User: Which surface of the MmcQ/YjbR family DNA-binding protein from Bacteroidota does this nanobody cover?

Target: MEVEEFREMVFSFPHVVENPHFDRQAFKAQGKRIFTTLHQKSGTANLKLSPEEQATFCAFEGNVIYPVANKWGQQGWTTFEIAEVPGELMLNALESAYNASLR

Starting nanobody: QVQLQESGGGLVQPGGSLRLSCTASESEPIIYVMGWYRQISGKERELVARIEYFLGKTDYSDSVKGRFTITRDNTKNTVYLQMNSLKRGDTAVYYCNAEIFQGGRRQDIWGQGTQVTVSS

Folding the sequences together gives this model.
């Protein structure tokens, strides 16, 4: 999918705001924690997942879903190659990250 | 527009079994979750079971765990709810639900509901 479609999916969740953060865009529900970031130049998104869910999504074929390096990955931050990930899978992952961010 | 077609409700004795099915119409929108909710008379609609379309992750309400099983047909937009060891407290209208993404929006689509009655 295209980066713009990813952005539309992110904004389909309640009260989402976007803020610049270094070389990325960060997204969160107003007053809550960041649940995803977008690196537009590389076409990648990072999502904050539970370690259990991270393992489930990283089992998807093609090496297009993988943990972020070091402690961030160990805490559940996971990189998605936007162009390679099916829309249904991306929405399942975004819903999981969004809901976790509300707690 | 996605439409949901339900079947399988009816009258059954306590301890009996029923199988509900729900088929989503083929459509342009992304269908990423399907599931079942129920409304017990005098109560609000509550989750029974849901299944993620792509990865098949399931969630159940505590009241049905171990008795109900949600599955999907990998070749169709169809989900089933196998209901075993039915109790009088399972009497409700059961609604199929699909979570879709269309036109930049996430939204819920609902079936018309099917009555399940557990009575001797």
């Amino acid at each position: 999918m295209e980066v713009e479609e990813f952005r539309e999916m992110v904004f389909s969740f309640p009260h989402v705001v976007e803020n610049p953060h270094f070389d990325r865009q960060a997204f969160k529900a107003q007053g809550k924690r960041i649940f995803t970031t977008l690196h537009q130049k590389s076409g990648t998104a990072n999502l904050k997942l539970s370690p259990e869910e991270q393992a489930t999504f990283c089992a998807f074929e093609g090496n297009v879903i993988y943990p972020v390096a070091n402690k961030w990955g160990q805490q559940g931050w996971t990189t998605f190659e936007i162009a390679e990930v099916p829309g249904e899978l991306m929405l399942n992952a975004l819903e999981s990250a969004y809901n976790a961010s509300l707690r | 527009q996605v439409q949901l077609q339900e079947s399988g409700g009816g009258l059954v004795q306590p301890g009996g079994s029923l199988r509900l099915s729900c088929t989503a119409s083929e459509s342009e929108p992304i269908i990423y979750v399907m599931g079942w909710y129920r409304q017990i008379s005098g109560k609000e609609r509550e989750l029974v079971a849901r299944i993620e379309y792509f990865l098949g992750k399931t969630d159940y309400s505590d009241s049905v765990k171990g008795r109900f099983t949600i599955t999907r047909d990998n070749t169709k937009n169809t989900v089933y709810l196998q209901m075993n060891s039915l109790k009088r407290g399972d009497t409700a209208v059961y609604y199929c639900n699909a979570e879709i993404f269309q036109g930049g929006r996430r939204q819920d689509i609902w079936g018309q509901g099917t009555q399940v009655t557990v009575s001797s």

Advisor: A mostly helical patch, where the target's Met9, Phe57, Leu89 and Leu91 lie among Asn92 and the acidic Glu8, Glu53, Glu88 and Glu95. All structures and binding outcomes here are computed, not measured. Numbering runs sequentially along each chain, without an antibody scheme. Mutations are always in the nanobody, and each variant is compared with the parent, the best design so far.

User: Tyr53 in CDR2 touches the target's Glu88, and Phe101 in CDR3 touches Glu8, Met9, Ser12 and Leu91. Does Tyr53Asn+Phe101Leu strengthen, weaken or preserve binding?

Advisor: Weakens it greatly, by this estimate. No reliable binding position emerges. Losing both rings probably removes too much contact surface, though neither mutation can be blamed alone.

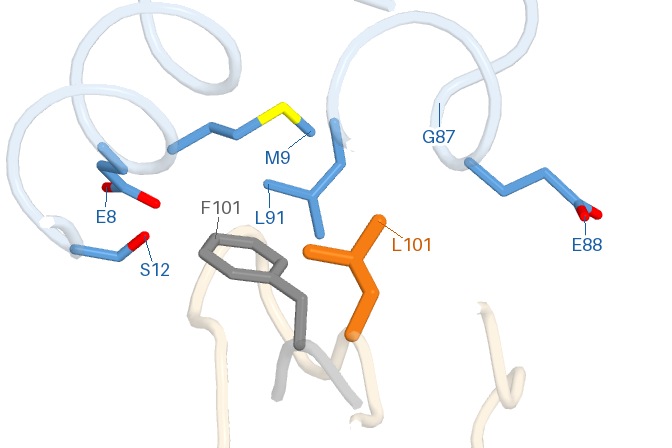
Phe101Leu near the target's Met9 and Leu91, with the old side chain gray, the new one orange and target residues blue. The close-ups each come from a single predicted structure, whose polar contacts are dashed; only those that persist from model to model count as bonds in the text.

User: In CDR1, Ile30 meets the target's Gly87, Glu88 and Leu91, while Met34 has no steady contact. True or false: Ile30Leu+Met34Trp binds less tightly.

Advisor: False; it is predicted to bind more tightly and becomes the parent. Leu30 keeps the same partners, Trp34 has no steady contact either, and the nanobody's Leu55 now reaches the target's Leu89. The loops may sit better, through either mutation.

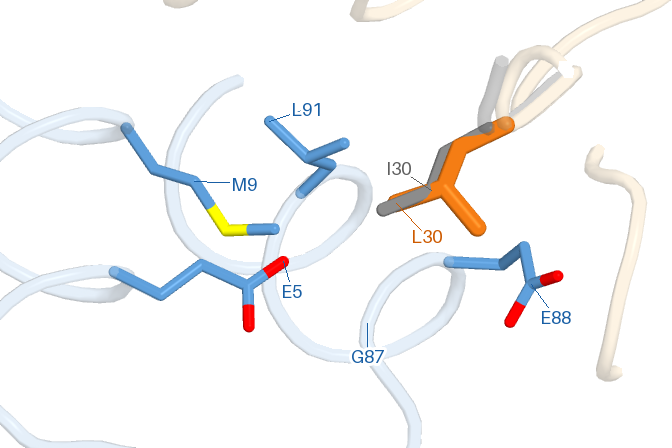
Ile30Leu beside the target's Gly87, Glu88 and Leu91.

User: Tyr32 in CDR1 rests on the target's Glu88 and Leu91, with a backbone hydrogen bond to Asn92. Leu55 in CDR2 touches Thr56, Phe57 and Leu89. Does Tyr32Phe+Leu55Arg impair binding?

Advisor: Yes, severely, in the prediction, and the complex becomes uncertain. Arginine may suit that largely nonpolar patch poorly, or the tyrosine hydroxyl may matter.

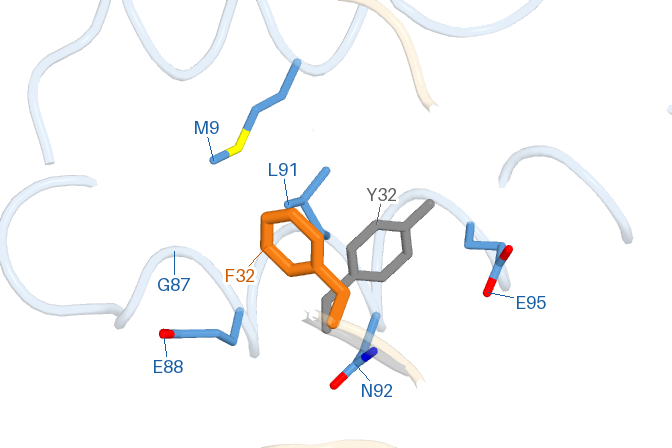
Tyr32Phe overlaid on the parent's pose, near the target's Glu88, Leu91 and Asn92.

User: Phe54 in CDR2 lies against the target's Phe60, Pro86 and Leu89, next to Leu55 on Thr56, Phe57 and Leu89. Verdict on Phe54Tyr+Leu55Lys?

Advisor: Predicted to be strongly detrimental, with no dependable docking. Adding a hydroxyl and a positive charge together may make this greasy area costly to bury.

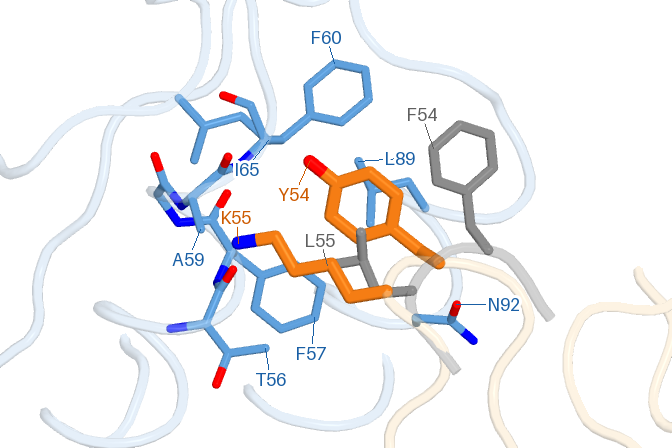
Phe54Tyr+Leu55Lys overlaid on the parent's pose, near the target's Phe57, Phe60 and Leu89.

User: Glu52 in CDR2 leans on the target's Asn92. What's the likely effect of Glu52Gly?

Advisor: Likely a large loss in binding, as the model cannot place the nanobody with confidence. Glycine removes the side chain that meets Asn92 and may loosen the loop.

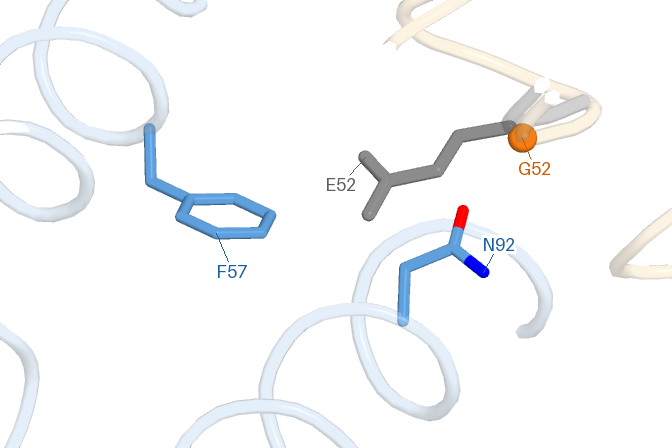
Glu52Gly near the target's Phe57 and Asn92.

User: Leu30 covers the target's Gly87, Glu88 and Leu91. After Leu30Val, does the nanobody attach better?

Advisor: No, it is predicted to attach less well. Val30 retains only Glu88, and the nanobody's Leu55 loses Leu89. Valine seems too short to span this spot.

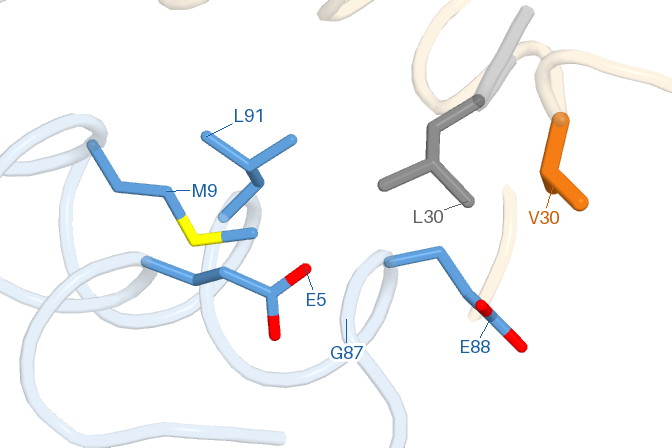
Leu30Val beside the target's Gly87, Glu88 and Leu91.

User: In CDR3, Ile100 has no steady contact and Arg105 just grazes the target's Ser12. What's your estimate for Ile100Val+Arg105Gln?

Advisor: Much weaker binding, by this estimate, with no trustworthy arrangement of the pair. The contacts don't explain it; loop shape or the loss of positive charge near an acidic surface might.

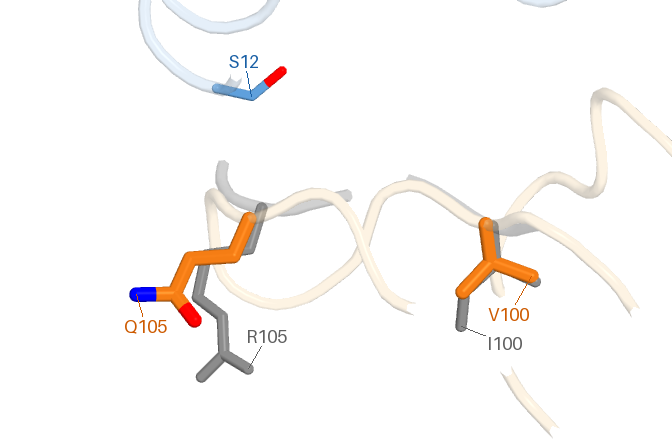
Ile100Val+Arg105Gln overlaid on the parent's pose, with the target's Ser12.

User: Tyr32 sits on the target's Glu88 and Leu91 and bonds through backbone to Asn92. True or false: Tyr32Asn binds less tightly.

Advisor: True, far less tightly in the prediction, and its placement is unresolved. A small polar side chain probably cannot replace the ring's broad cover over Leu91.

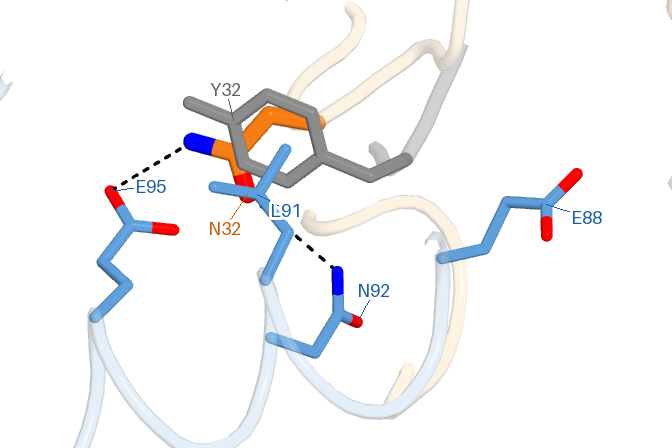
Tyr32Asn near the target's Glu88, Leu91 and Asn92.

User: Arg50 in CDR2 forms a salt bridge with the target's Glu95. Arg106 in CDR3 hydrogen-bonds to Ser12 and lies against it and Phe13. Does Arg50Ser+Arg106Phe impair binding?

Advisor: Yes, binding is predicted to be badly impaired, leaving no credible complex. Serine cannot form the salt bridge, nor phenylalanine the side-chain hydrogen bond, and either loss could matter.

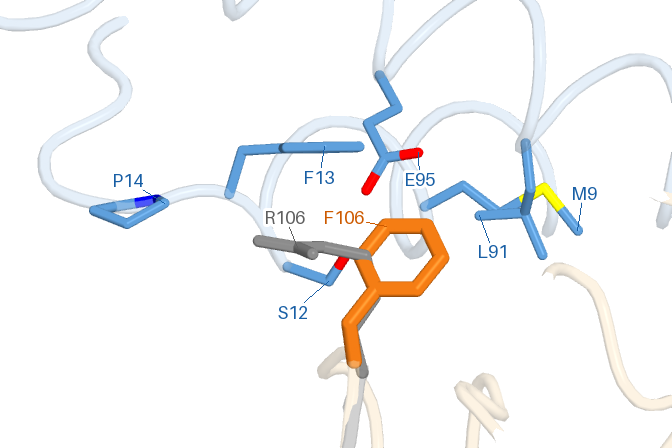
Arg106Phe overlaid on the parent's pose, near the target's Ser12 and Phe13.

User: Tyr53 touches the target's Glu88, and Phe54 touches Phe60, Pro86 and Leu89. Verdict on Tyr53Leu+Phe54Ala?

Advisor: Highly detrimental, as computed, with the binding position in doubt. CDR2 loses neighbouring rings, and alanine would likely leave the hydrophobic patch uncovered.

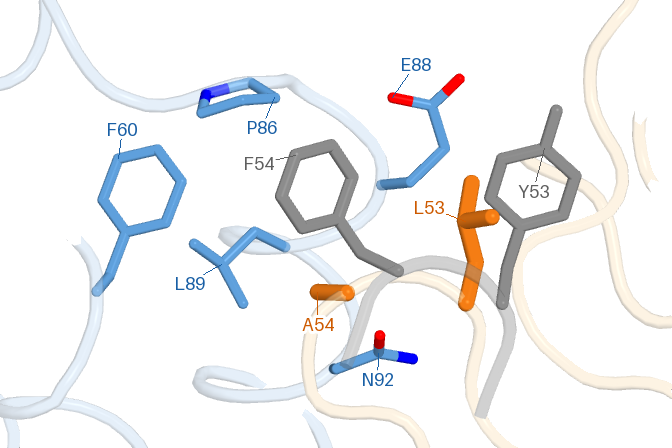
Tyr53Leu+Phe54Ala overlaid on the parent's pose, near the target's Phe60, Glu88 and Leu89.

User: Val33 in CDR1 brushes the target's Asn92 and Glu95, and Glu99 in CDR3 sits close to Glu95. What's the likely effect of Val33Ser+Glu99Arg?

Advisor: Likely a gain in binding, so this becomes the parent. Arg99 forms a salt bridge with Glu95, the nanobody's Arg50 gives up its own, and Ser33 has no steady contact. Relieving repulsion between like charges is a plausible reason, though Ser33 may contribute.

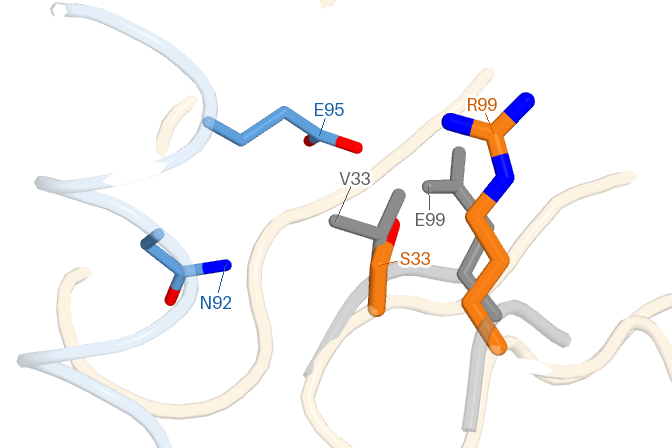
Val33Ser+Glu99Arg near the target's Asn92 and Glu95.

User: Tyr53 rests on the target's Glu88, while Gly104 in CDR3 skims Glu8 and Ser12. Does Tyr53Phe+Gly104Arg attach better?

Advisor: No, about as before in the prediction, so the parent stays. Phe53 still meets Glu88, suggesting the hydroxyl is dispensable. Arg104 makes a salt bridge with Glu8, which may add little if water competes for both charges.

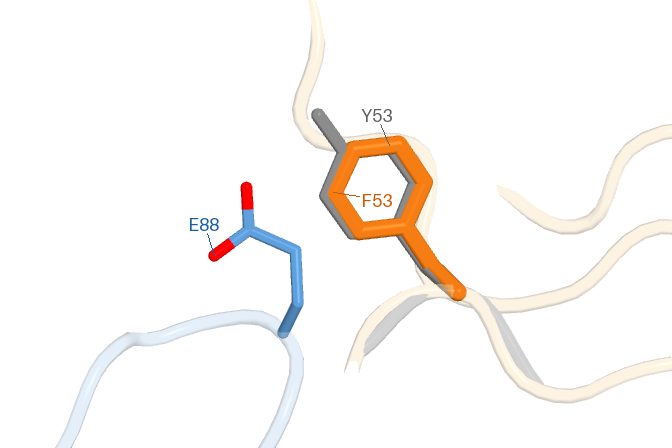
Tyr53Phe beside the target's Glu88.

User: Glu52 touches the target's Asn92, and Leu55 touches Thr56, Phe57 and Leu89. Does Glu52Gln+Leu55Glu strengthen, weaken or preserve binding?

Advisor: Preserves it, by this estimate, and the parent stays. Gln52 keeps Asn92 and hydrogen-bonds to Glu95, while the nanobody's Phe54 gains a backbone hydrogen bond to Asn92. Glu55 still touches Phe57 but sits near the target's like-charged Glu53. Gains and costs may cancel, and position 55 can evidently hold a charge in this combination.

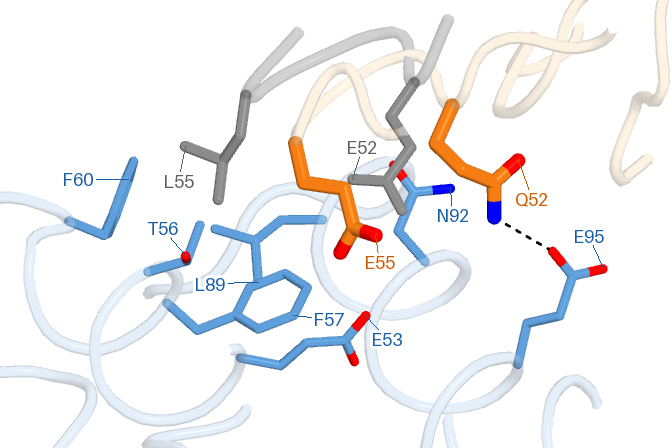
Glu52Gln+Leu55Glu near the target's Glu53, Phe57, Asn92 and Glu95.

User: Leu30 spans the target's Gly87, Glu88 and Leu91, and Tyr53 touches Glu88. True or false: Leu30Ile+Tyr53Leu binds less tightly.

Advisor: True; predicted binding is far weaker. Each new residue touches only Glu88. Isoleucine reached Gly87 and Leu91 in the starting design, so the lost ring at 53 or the changed surroundings may share the blame.

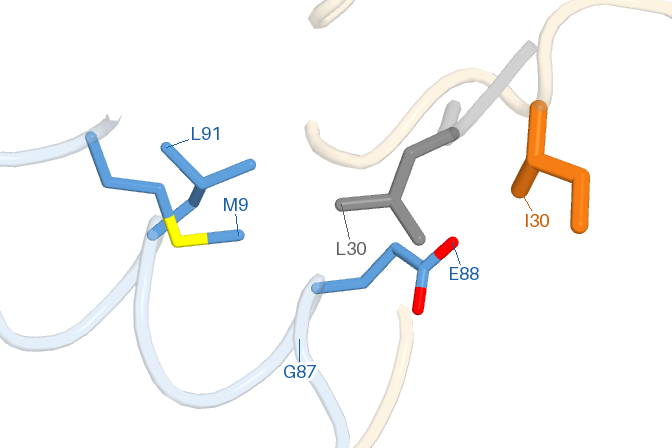
Leu30Ile beside the target's Gly87, Glu88 and Leu91.

User: Tyr32 contacts the target's Glu88, Leu91 and Asn92, and Leu55 contacts Thr56, Phe57 and Leu89. Does Tyr32Arg+Leu55Met impair binding?

Advisor: Yes, heavily, according to the model, which finds no convincing fit. Methionine is a fairly conservative replacement, so I suspect the lost tyrosine, though the pairing leaves that open.

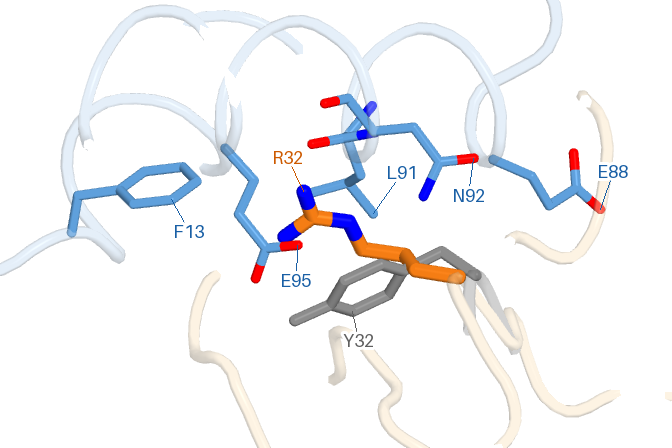
Tyr32Arg overlaid on the parent's pose, near the target's Glu88, Leu91 and Glu95.

User: Glu52 still leans on the target's Asn92. Verdict on Glu52Gly, now in the parent carrying Ser33 and Arg99?

Advisor: Detrimental in the prediction, though less drastically than before. The nanobody docks this time, but Gly52 hardly reaches Asn92, again suggesting that a side chain is useful here.

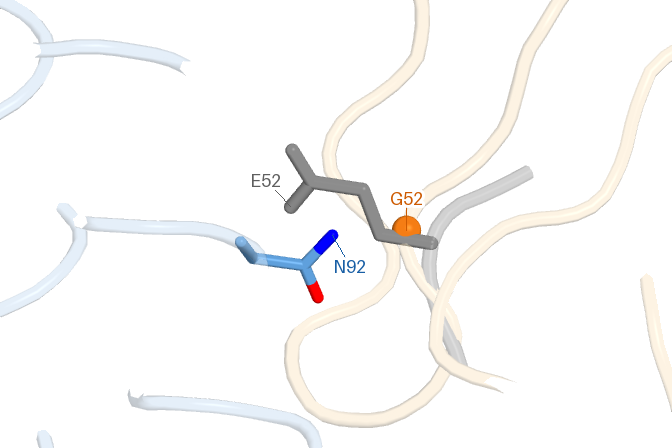
Glu52Gly beside the target's Asn92.

User: Leu55 lies on the target's Thr56, Phe57 and Leu89. What's the likely effect of Leu55Pro?

Advisor: Likely a gain in binding, and it becomes the parent. Pro55 touches only Thr56, but its neighbours shift. Glu52 now hydrogen-bonds to the target's Asn92, although it lies near the like-charged Glu95, and Tyr53 takes over Pro86 from Phe54. Arg99 loses its salt bridge with Glu95. Proline restricts the backbone and may hold CDR2 in a better-fitting shape.

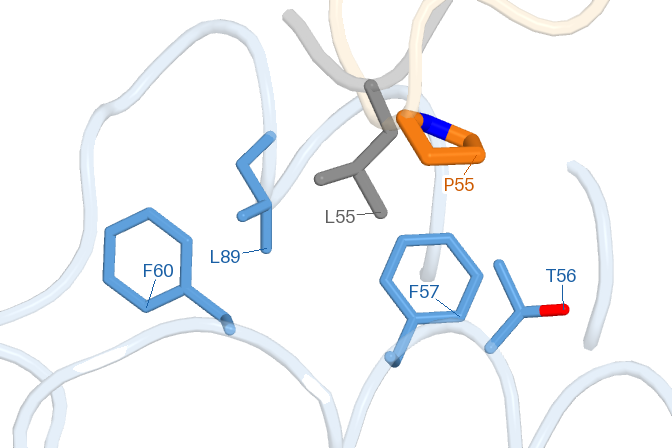
Leu55Pro near the target's Thr56, Phe57 and Leu89.

User: Tyr32 still covers the target's Glu88 and Leu91, with its backbone bond to Asn92. Does Tyr32Asp attach better?

Advisor: No, it is expected to attach far less well, with no settled position on the target. Aspartate removes the ring and brings negative charge near Glu88, both probably unfavorable.

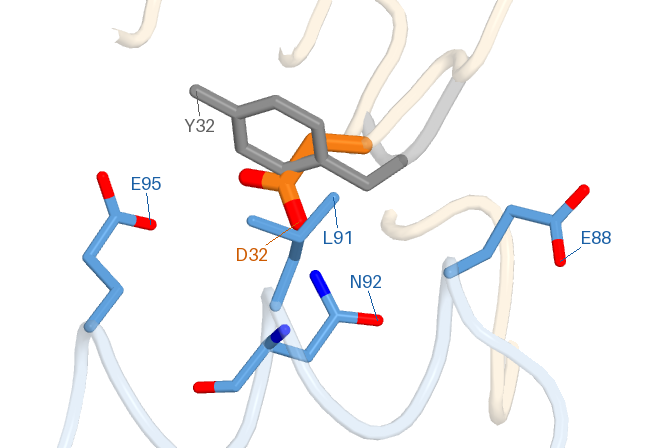
Tyr32Asp overlaid on the parent's pose, near the target's Glu88, Leu91 and Glu95.

User: Which design comes out best overall?

Advisor: The one carrying Ile30Leu+Val33Ser+Met34Trp+Leu55Pro+Glu99Arg. It is predicted to bind far better than the start, with a confidently modelled interface.

Final nanobody: QVQLQESGGGLVQPGGSLRLSCTASESEPLIYSWGWYRQISGKERELVARIEYFPGKTDYSDSVKGRFTITRDNTKNTVYLQMNSLKRGDTAVYYCNARIFQGGRRQDIWGQGTQVTVSS

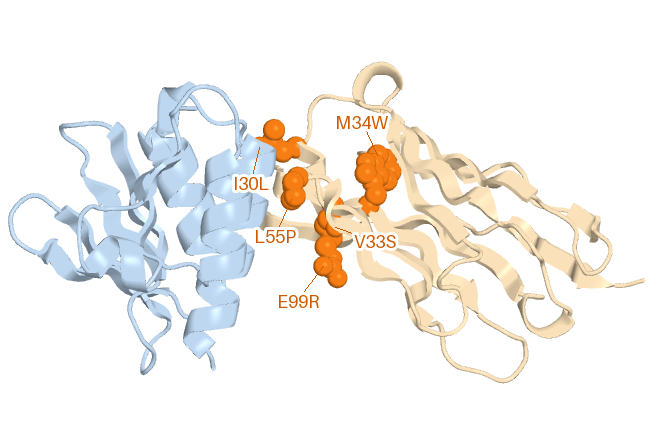
The final complex, with the target pale blue, the nanobody pale orange and side chains that differ from the start as orange spheres.

User: What does this target want from a binder?

Advisor: The predictions favor nonpolar cover edged with polar contacts. In CDR1, that means leucine at 30 and tyrosine at 32 over the target's Glu88 and Leu91. In CDR2, they favor an aromatic ring at 53 on Pro86, Glu88 and Leu89, phenylalanine at 54 on Phe57, Phe60 and Leu89, and proline at 55. The target's Asn92 takes backbone hydrogen bonds from positions 32, 53 and 54, and also bonds to position 52, which suits glutamate or possibly glutamine.

The best design also keeps Phe101 against the target's Glu8, Met9 and Leu91, Arg106 bonded to Ser12, and Lys57 paired with Glu53, though none is tested alone. Arginine at 99, introduced with Ser33, looks preferable to glutamate near Glu95, even though its salt bridge does not persist.

The predictions argue against replacing Tyr32, shortening Leu30, putting glycine at 52 or stripping the rings from 53, 54 and 101. Positive charge at 55 also appears only in poor variants, though always alongside another mutation.